Target sequence: MEVEVGVVEHYFGKIQVAAIRILNGTLKVGEKIRIKGATTDFTQGITSMQIEHNSVEEAKEGDVIGVKVIDRVREGDRVYKVIEE

Starting binder sequence: MSLEEAVKKFRELVDNLEKQGSREDIIRNADLYLSRIRAELGNPPLSFAHAYFQKNAHKISLKRMKEQLLDILEYAEEKAEKKKEAEQ

Here is the predicted structure of the unmutated complex.
């Protein structure tokens, strides 16, 4: 089951960090996300998150987080929390 | 130092990175300019990009460092220009 939680706002390709705005719900370190767009579709765990200059364990609606990603993403790609049942 | 001056100095640093005196000087100046730009823009993506750079800057080649700083610089330039337009 997948719940849309956010959107990619920017990708720093040389440091492989995606800026993700949380639009719905929450995300926590240890959860899985799926990132989907026209040229993007992959799933990964979240090993760390940053808000501003700080590592955080949880992000909420309205936050913009930095997440290291395993593959290229693009602005506008949608981010889903993967909920295992 | 103004936002415009900090961005220009950051560009100059990155464009001439190979000509700088030491890795430590590059990192110190990049941190200075990025801290000023962040203070003026209040931009969360720039803040965590800066943090990721700081964690790894001593561990990567100068070539890799230039690539990463250029990536961050281009983002900062875009946001500084958007801020200037918004003030008009």
């Amino acid at each position: 089951m997948e719940v849309e939680v956010g959107v990619v706002e920017h990708y720093f390709g040389k440091i492989q960090v995606a800026a993700i705005r949380i639009l719905n719900g929450t995300l926590k370190v240890g959860e899985k996300i799926r990132i989907k767009g026209a040229t993007t579709d992959f799933t990964q765990g979240i090993t760390s998150m940053q808000i501003e200059h700080n590592s955080v364990e949880e992000a909420k609606e309205g936050d913009v987080i930095g997440v290291k990603v395993i593959d290229r993403v693009r602005e506008g790609d949608r981010v889903y929390k993967v909920i295992e049942e | 130092m103004s936002l415009e001056e900090a961005v220009k100095k950051f560009r100059e640093l990155v464009d001439n990175l190979e000509k700088q005196g030491s890795r430590e000087d590059i990192i110190r100046n990049a941190d200075l300019y990025l801290s000023r730009i962040r203070a003026e823009l209040g931009n969360p993506p720039l803040s965590f990009a800066h943090a990721y750079f700081q964690k790894n800057a001593h561990k990567i080649s100068l070539k890799r460092m230039k690539e990463q700083l250029l990536d961050i610089l281009e983002y900062a330039e875009e946001k500084a220009e958007k801020k200037k337009e918004a003030e008009q």

The target is a translation elongation factor EFTu-like domain-containing protein, and the binder is an 88-residue helical minibinder. The site is a patch of strands carrying target F12, V17, A19, V64, I65 and G66, bordered by loops that include G13 to I15 and Q50 to H53. Binder helix 3 lies on the strands, helix 4 meets the target's K14 loop, and helix 2 reaches target H53. The structures and binding effects described here, however plausible, are computed rather than measured.

Each variant is built on and compared with the best design so far, the reference.

## Variant 1: A49→M

Binder A49, in helix 3, rests against target F12. Once A49→M is introduced, the design becomes a far weaker binder in the prediction. No reliable binding pose emerges, perhaps because the space beside F12 suits only a small side chain.

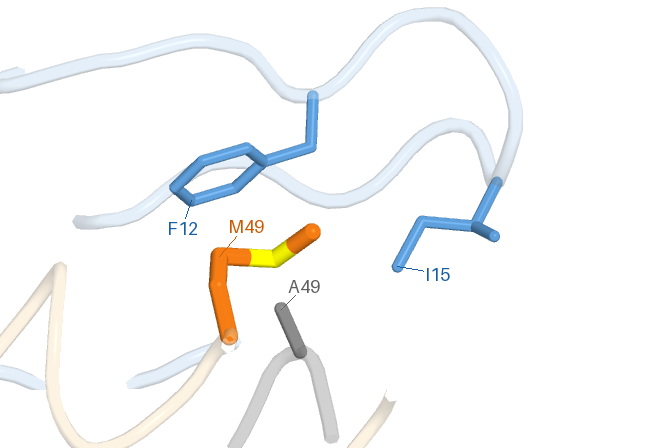
A49→M beside target F12 and I15, with the old side chain gray, the new one orange and target residues blue. In every panel, a dashed line is a polar contact in that particular model; the text counts only contacts that most of the models share.

## Variant 2: P45→Y/F48→I

In helix 3, P45 touches target F12, A19 and V64, while F48 covers target V17, A19, Q50 and V64 to G66 and shares a backbone hydrogen bond with E52. If both changes are made, binding is predicted to be better, and this becomes the reference.

Y45 keeps the proline's partners, adds target E9 and H10, and hydrogen-bonds to E9. I48 covers less, just target E52, I65 and G66. Binder Y52 gains hydrogen bonds to target S48 and the G66 backbone, while binder R38 and S47 lose theirs to target H53. The tyrosine's reach plausibly helps, but neither change is tested alone.

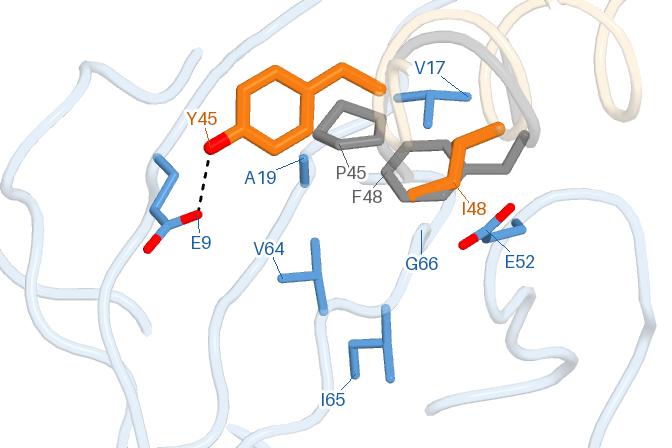
P45→Y/F48→I with target E9, V17, A19, E52 and V64 to G66.

## Variant 3: R38→D

R38, in helix 2, leans on target H53. Following R38→D, the binder is expected to hold the target far less tightly. It cannot be placed with confidence; repulsion from nearby acidic groups, such as target E52, is one possibility.

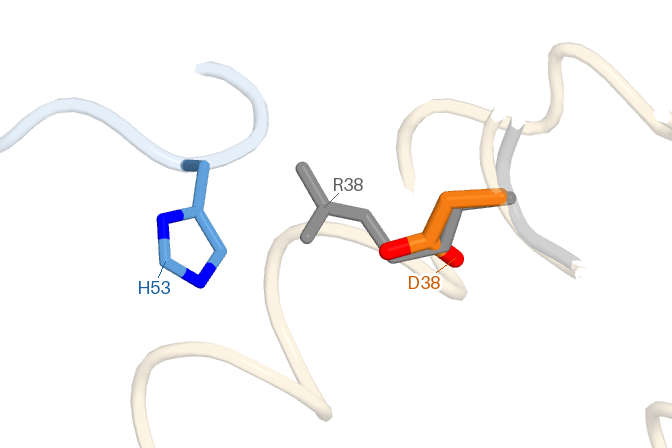
R38→D, laid onto the reference pose, beside target H53.

## Variant 4: N56→W

N56, in helix 3, only grazes target K68. The computed verdict on N56→W is neutral. The tryptophan finds no lasting partner, so its bulk apparently adds nothing, and binder Y52 and K55 lose hydrogen bonds to target S48 and Q50 without evident cost.

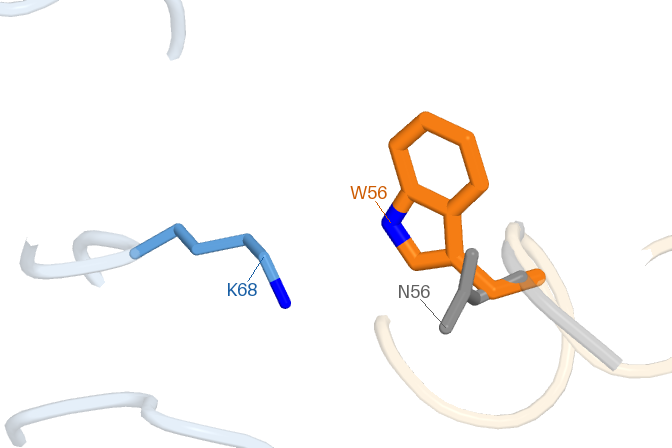
N56→W with target K68.

## Variant 5: Y45→D

Binder Y45 spans target H10, F12, A19 and V64 and hydrogen-bonds to E9. Modelled against the target, Y45→D gives a large loss in affinity. No convincing complex forms, probably because a short carboxylate cannot cover this largely nonpolar patch and brings a like charge toward E9.

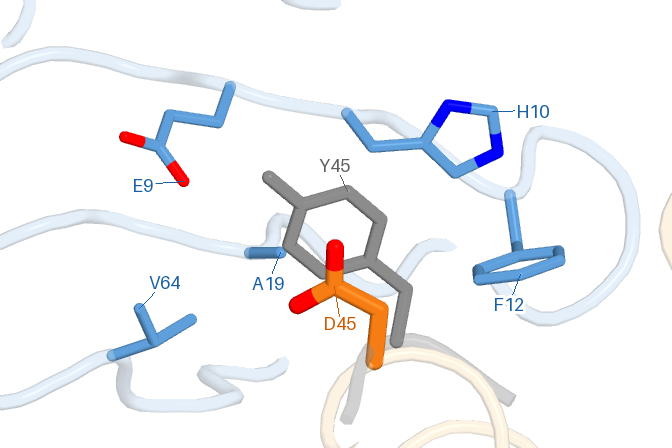
Y45→D, laid onto the reference pose, with target E9, H10, F12, A19 and V64.

## Variant 6: A49→W/Y75→W

Binder A49 and Y75, the latter in helix 4, both touch target F12, and Y75 also meets target H10. Once both tryptophans are introduced, predicted binding becomes far weaker. W49 reaches target F12 and I15, but W75 loses H10, and binder P44 and I48 come away from target E52. Crowding at 49 would agree with the methionine result, although W75 may contribute.

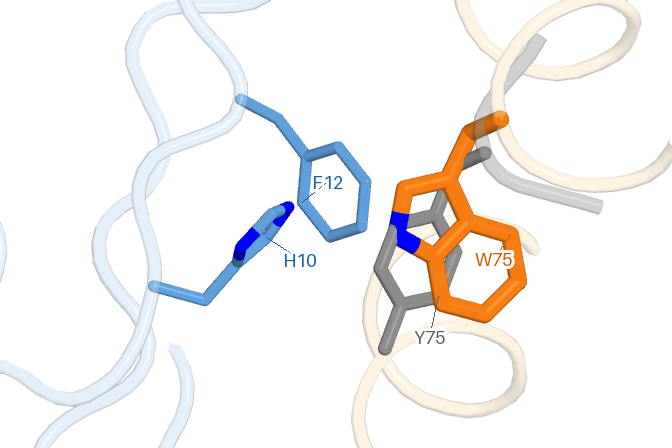
Y75→W with target H10 and F12.

## Variant 7: I48→W/A51→R

In helix 3, I48 sits on target E52, I65 and G66, and A51 on target Q50 and H53. If these changes are made, binding is expected to be much poorer. The pose becomes uncertain, which suggests that one or both larger side chains keep the helix from seating.

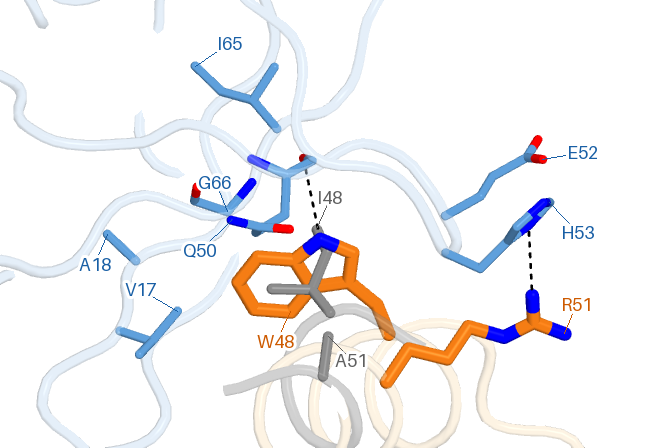
I48→W/A51→R with target V17, Q50, E52, H53, I65 and G66.

## Variant 8: I48→R/H50→M

This pairs I48, over target I65 and G66, with binder H50, which contacts target H53. Following both changes, the design should bind far less tightly, by the prediction. There is no dependable pose to inspect. Burying a charge at 48 is the likelier problem, though the methionine cannot be excluded.

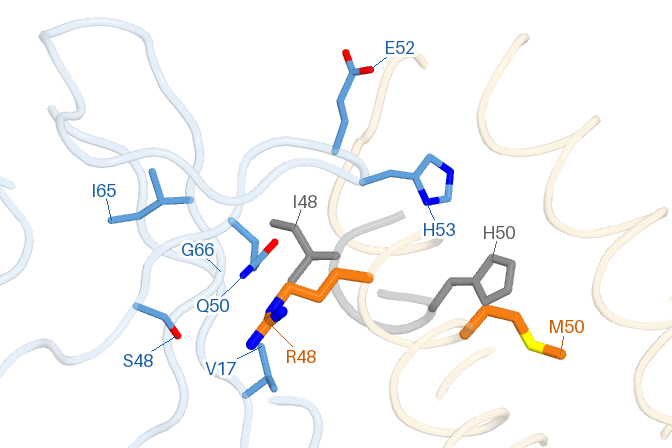
I48→R/H50→M with target V17, Q50, E52, H53, I65 and G66.

## Variant 9: R38→S

Here binder R38, lying against target H53, becomes a small, uncharged residue. The predicted verdict is neutral. S38 makes no persistent contact, so the arginine seems dispensable, and the aspartate's effect probably comes from what it introduces, most obviously negative charge.

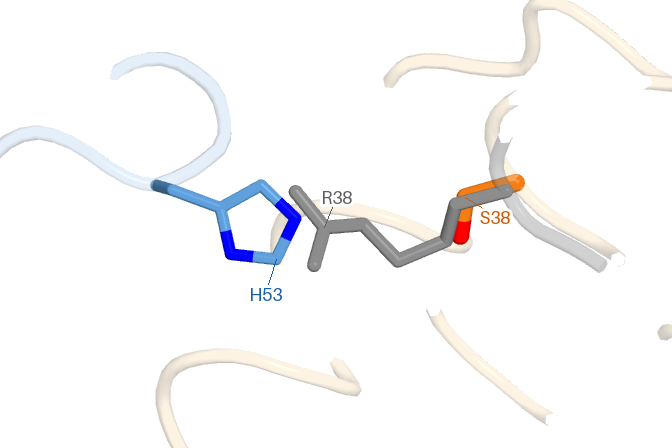
R38→S beside target H53.

## Variant 10: Y45→P/K82→E

Binder Y45, which stretches from target E9 to V64, reverts to proline, and K82, in helix 4 with no regular target partner, reverses charge. The variant shows a large loss in computed affinity and has no trustworthy pose. The starting design accommodates P45 alongside F48, so I48 may depend on the tyrosine, but K82→E confounds that reading.

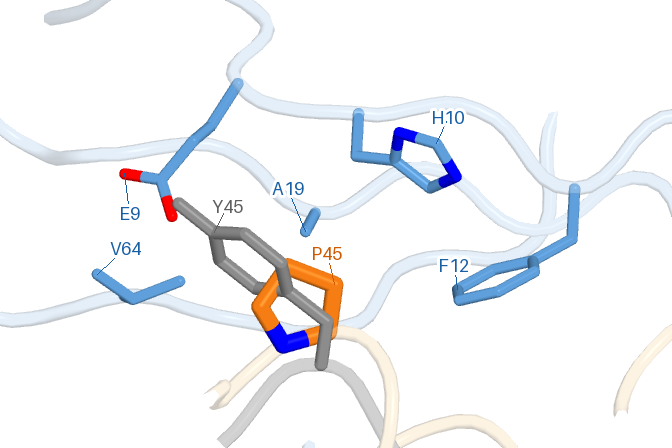
Y45→P with target E9, H10, F12, A19 and V64.

## Variant 11: Q68→Y

Binder Q68, in helix 4, touches target K14 and I15 and hydrogen-bonds to the K14 backbone. Once Q68→Y is introduced, modelled binding is neither tighter nor weaker. Y68 keeps the packing but loses the bond. Binder R64 now bonds to that backbone, which may compensate.

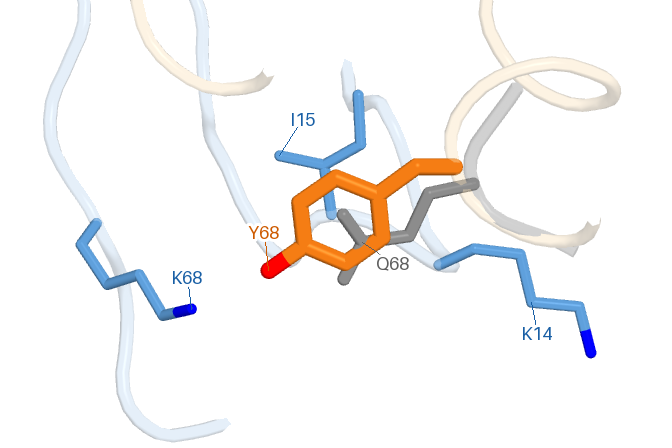
Q68→Y with target K14, I15 and K68.

## Variant 12: D71→I/Y75→F

In helix 4, D71 contacts target F12 and K14 and hydrogen-bonds to the backbone of G13 and K14, while Y75 lies against target H10 and F12. If both changes are made, predicted binding is comparable. Both new residues preserve the packing, but position 71 loses its hydrogen bonds. Nonpolar contact may offset that loss, and the Y75 hydroxyl looks unnecessary.

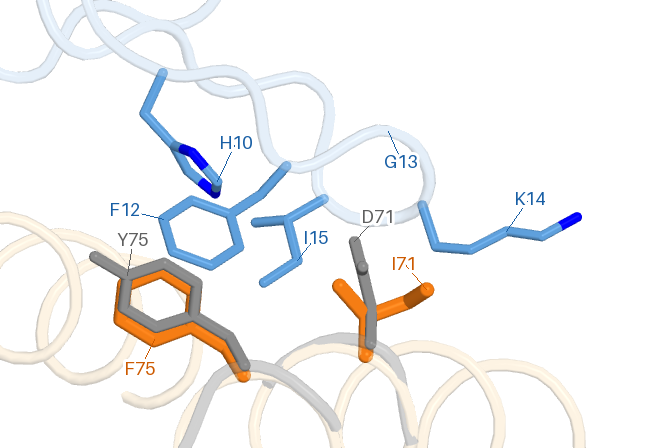
D71→I/Y75→F with target H10 and F12 to I15.

## Variant 13: Y45→F/S47→E

Binder Y45 offers its hydroxyl to target E9, and S47, also in helix 3, touches target E52. Following these changes, the binder is expected to bind less tightly. F45 retains the ring's contacts without the E9 bond, while E47 adds hydrogen bonds to target H53. The missing hydroxyl could explain the loss, as could an acid placed beside target E52.

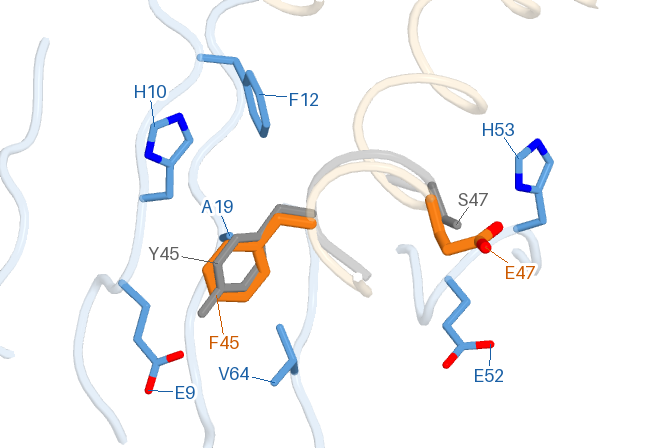
Y45→F/S47→E with target E9, H10, F12, E52 and H53.

## Variant 14: Y45→R/Y75→A

Both binder tyrosines contact target H10 and F12, and Y45 also reaches target E9, A19 and V64. The computed verdict on replacing them is a large loss. The binder has no well-defined placement. Although arginine might pair with E9, that presumably cannot make up for removing both rings around F12.

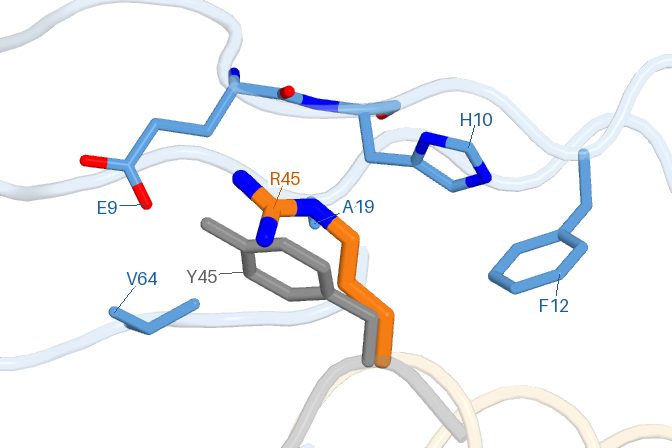
Y45→R, laid onto the reference pose, with target E9, H10, F12, A19 and V64.

## Variant 15: Q20→S/D71→E

Binder Q20 lies in a loop without stable target contact, while D71 bonds to the backbone of target G13 and K14. Modelled against the target, this variant gains affinity and becomes the reference.

S20 still has no partner. E71 keeps the aspartate's interactions, packs against target G13 and adds a hydrogen bond to the I15 backbone, although binder I48 loses target I65. The longer side chain probably presents its carboxylate better to the loop's amides, but a contribution from S20 remains possible.

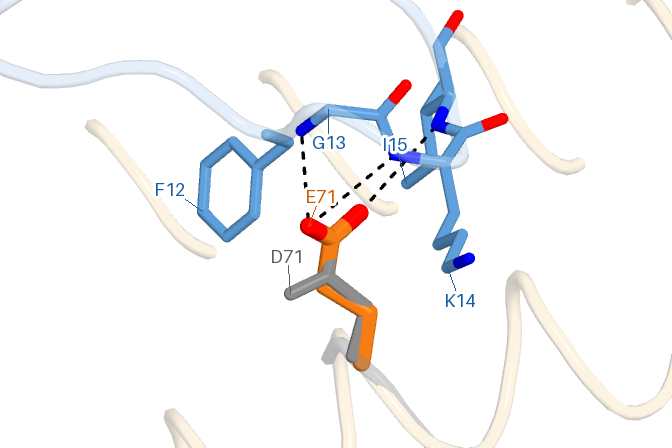
D71→E with target F12, G13, K14 and I15.

## Variant 16: N56→A

Binder N56 makes only glancing contact with target K68. Once N56→A is introduced, the design becomes a tighter binder in the prediction, and is carried forward as the reference. A56 does not engage the target, though binder I48 regains target I65. The contacts leave the gain largely unexplained. Alanine's strong helical preference, which the tryptophan tried here lacks, may steady helix 3.

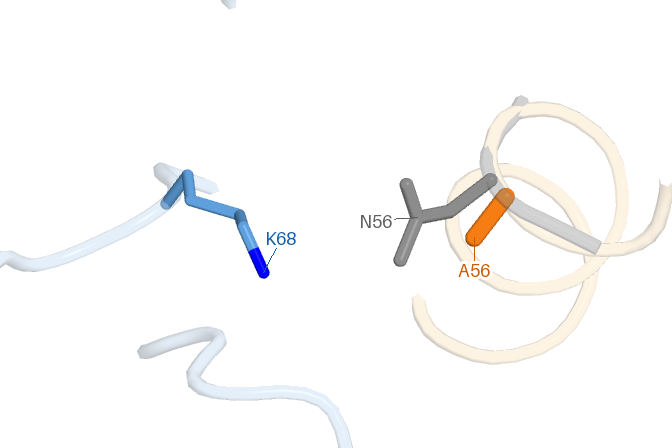
N56→A with target K68.

## Variant 17: Y52→G/Y75→Q

Binder Y52, in helix 3, covers target V17, Q50, G66 and K68 and hydrogen-bonds to S48 and the G66 backbone; binder Y75 meets target H10 and F12. If both are changed, binding is predicted to be far poorer. G52 merely brushes target I15, and Q75 keeps only F12. Lost aromatic packing is the likely cause, and glycine may also loosen the helix.

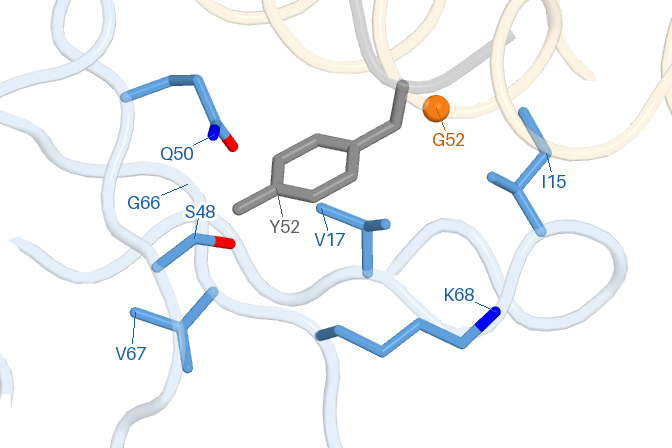
Y52→G with target I15, V17, S48, Q50, G66 and K68.

## Variant 18: I72→R

I72, in helix 4, rests on target I15. Following I72→R, the binder is expected to hold less tightly. R72 still touches I15, but binder P44 and A51 lose their contacts with target E52 and Q50, and binder Y52 its bond to target S48. Similar losses occur in neutral variants, so a charge against nonpolar I15 seems the better explanation.

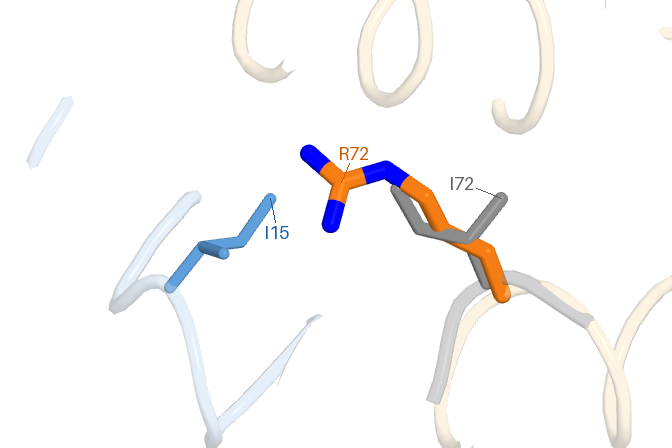
I72→R beside target I15.

## The resulting design

The best design is variant 16, which carries P45→Y/F48→I/Q20→S/D71→E/N56→A. It is predicted to bind far better than the start, with a confidently modelled interface.

Final binder sequence: MSLEEAVKKFRELVDNLEKSGSREDIIRNADLYLSRIRAELGNPYLSIAHAYFQKAAHKISLKRMKEQLLEILEYAEEKAEKKKEAEQ

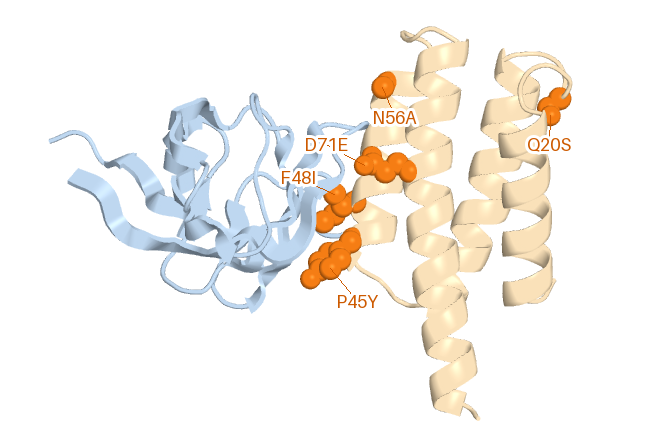
The final complex, with the target pale blue, the binder pale orange and side chains that differ from the start as orange spheres.

## What this target wants

The predictions favor a helix 3 that seats closely on the target's strands. Binder position 45 suits a tyrosine, covering target F12, A19 and V64 while bonding to E9. The best design has another at 52, over target V17 and G66, with a nonpolar isoleucine at 48 and alanines at 49 and 51. Alanine is also preferred at 56, just outside the interface.

On helix 4, they favor glutamate at 71 facing the backbone of target G13 to I15, a nonpolar residue at 72, and probably a tyrosine or phenylalanine at 75 against target H10 and F12. The preferences at 48, 51, 52, 71 and 75 rest on paired changes and are less certain. Binder positions 38 and 68 tolerate serine and tyrosine, respectively.

The predictions argue against aspartate at 38 or 45, bulk at 49, arginine at 72, very large or charged residues at 48, and stripping the aromatic rings from the binding face.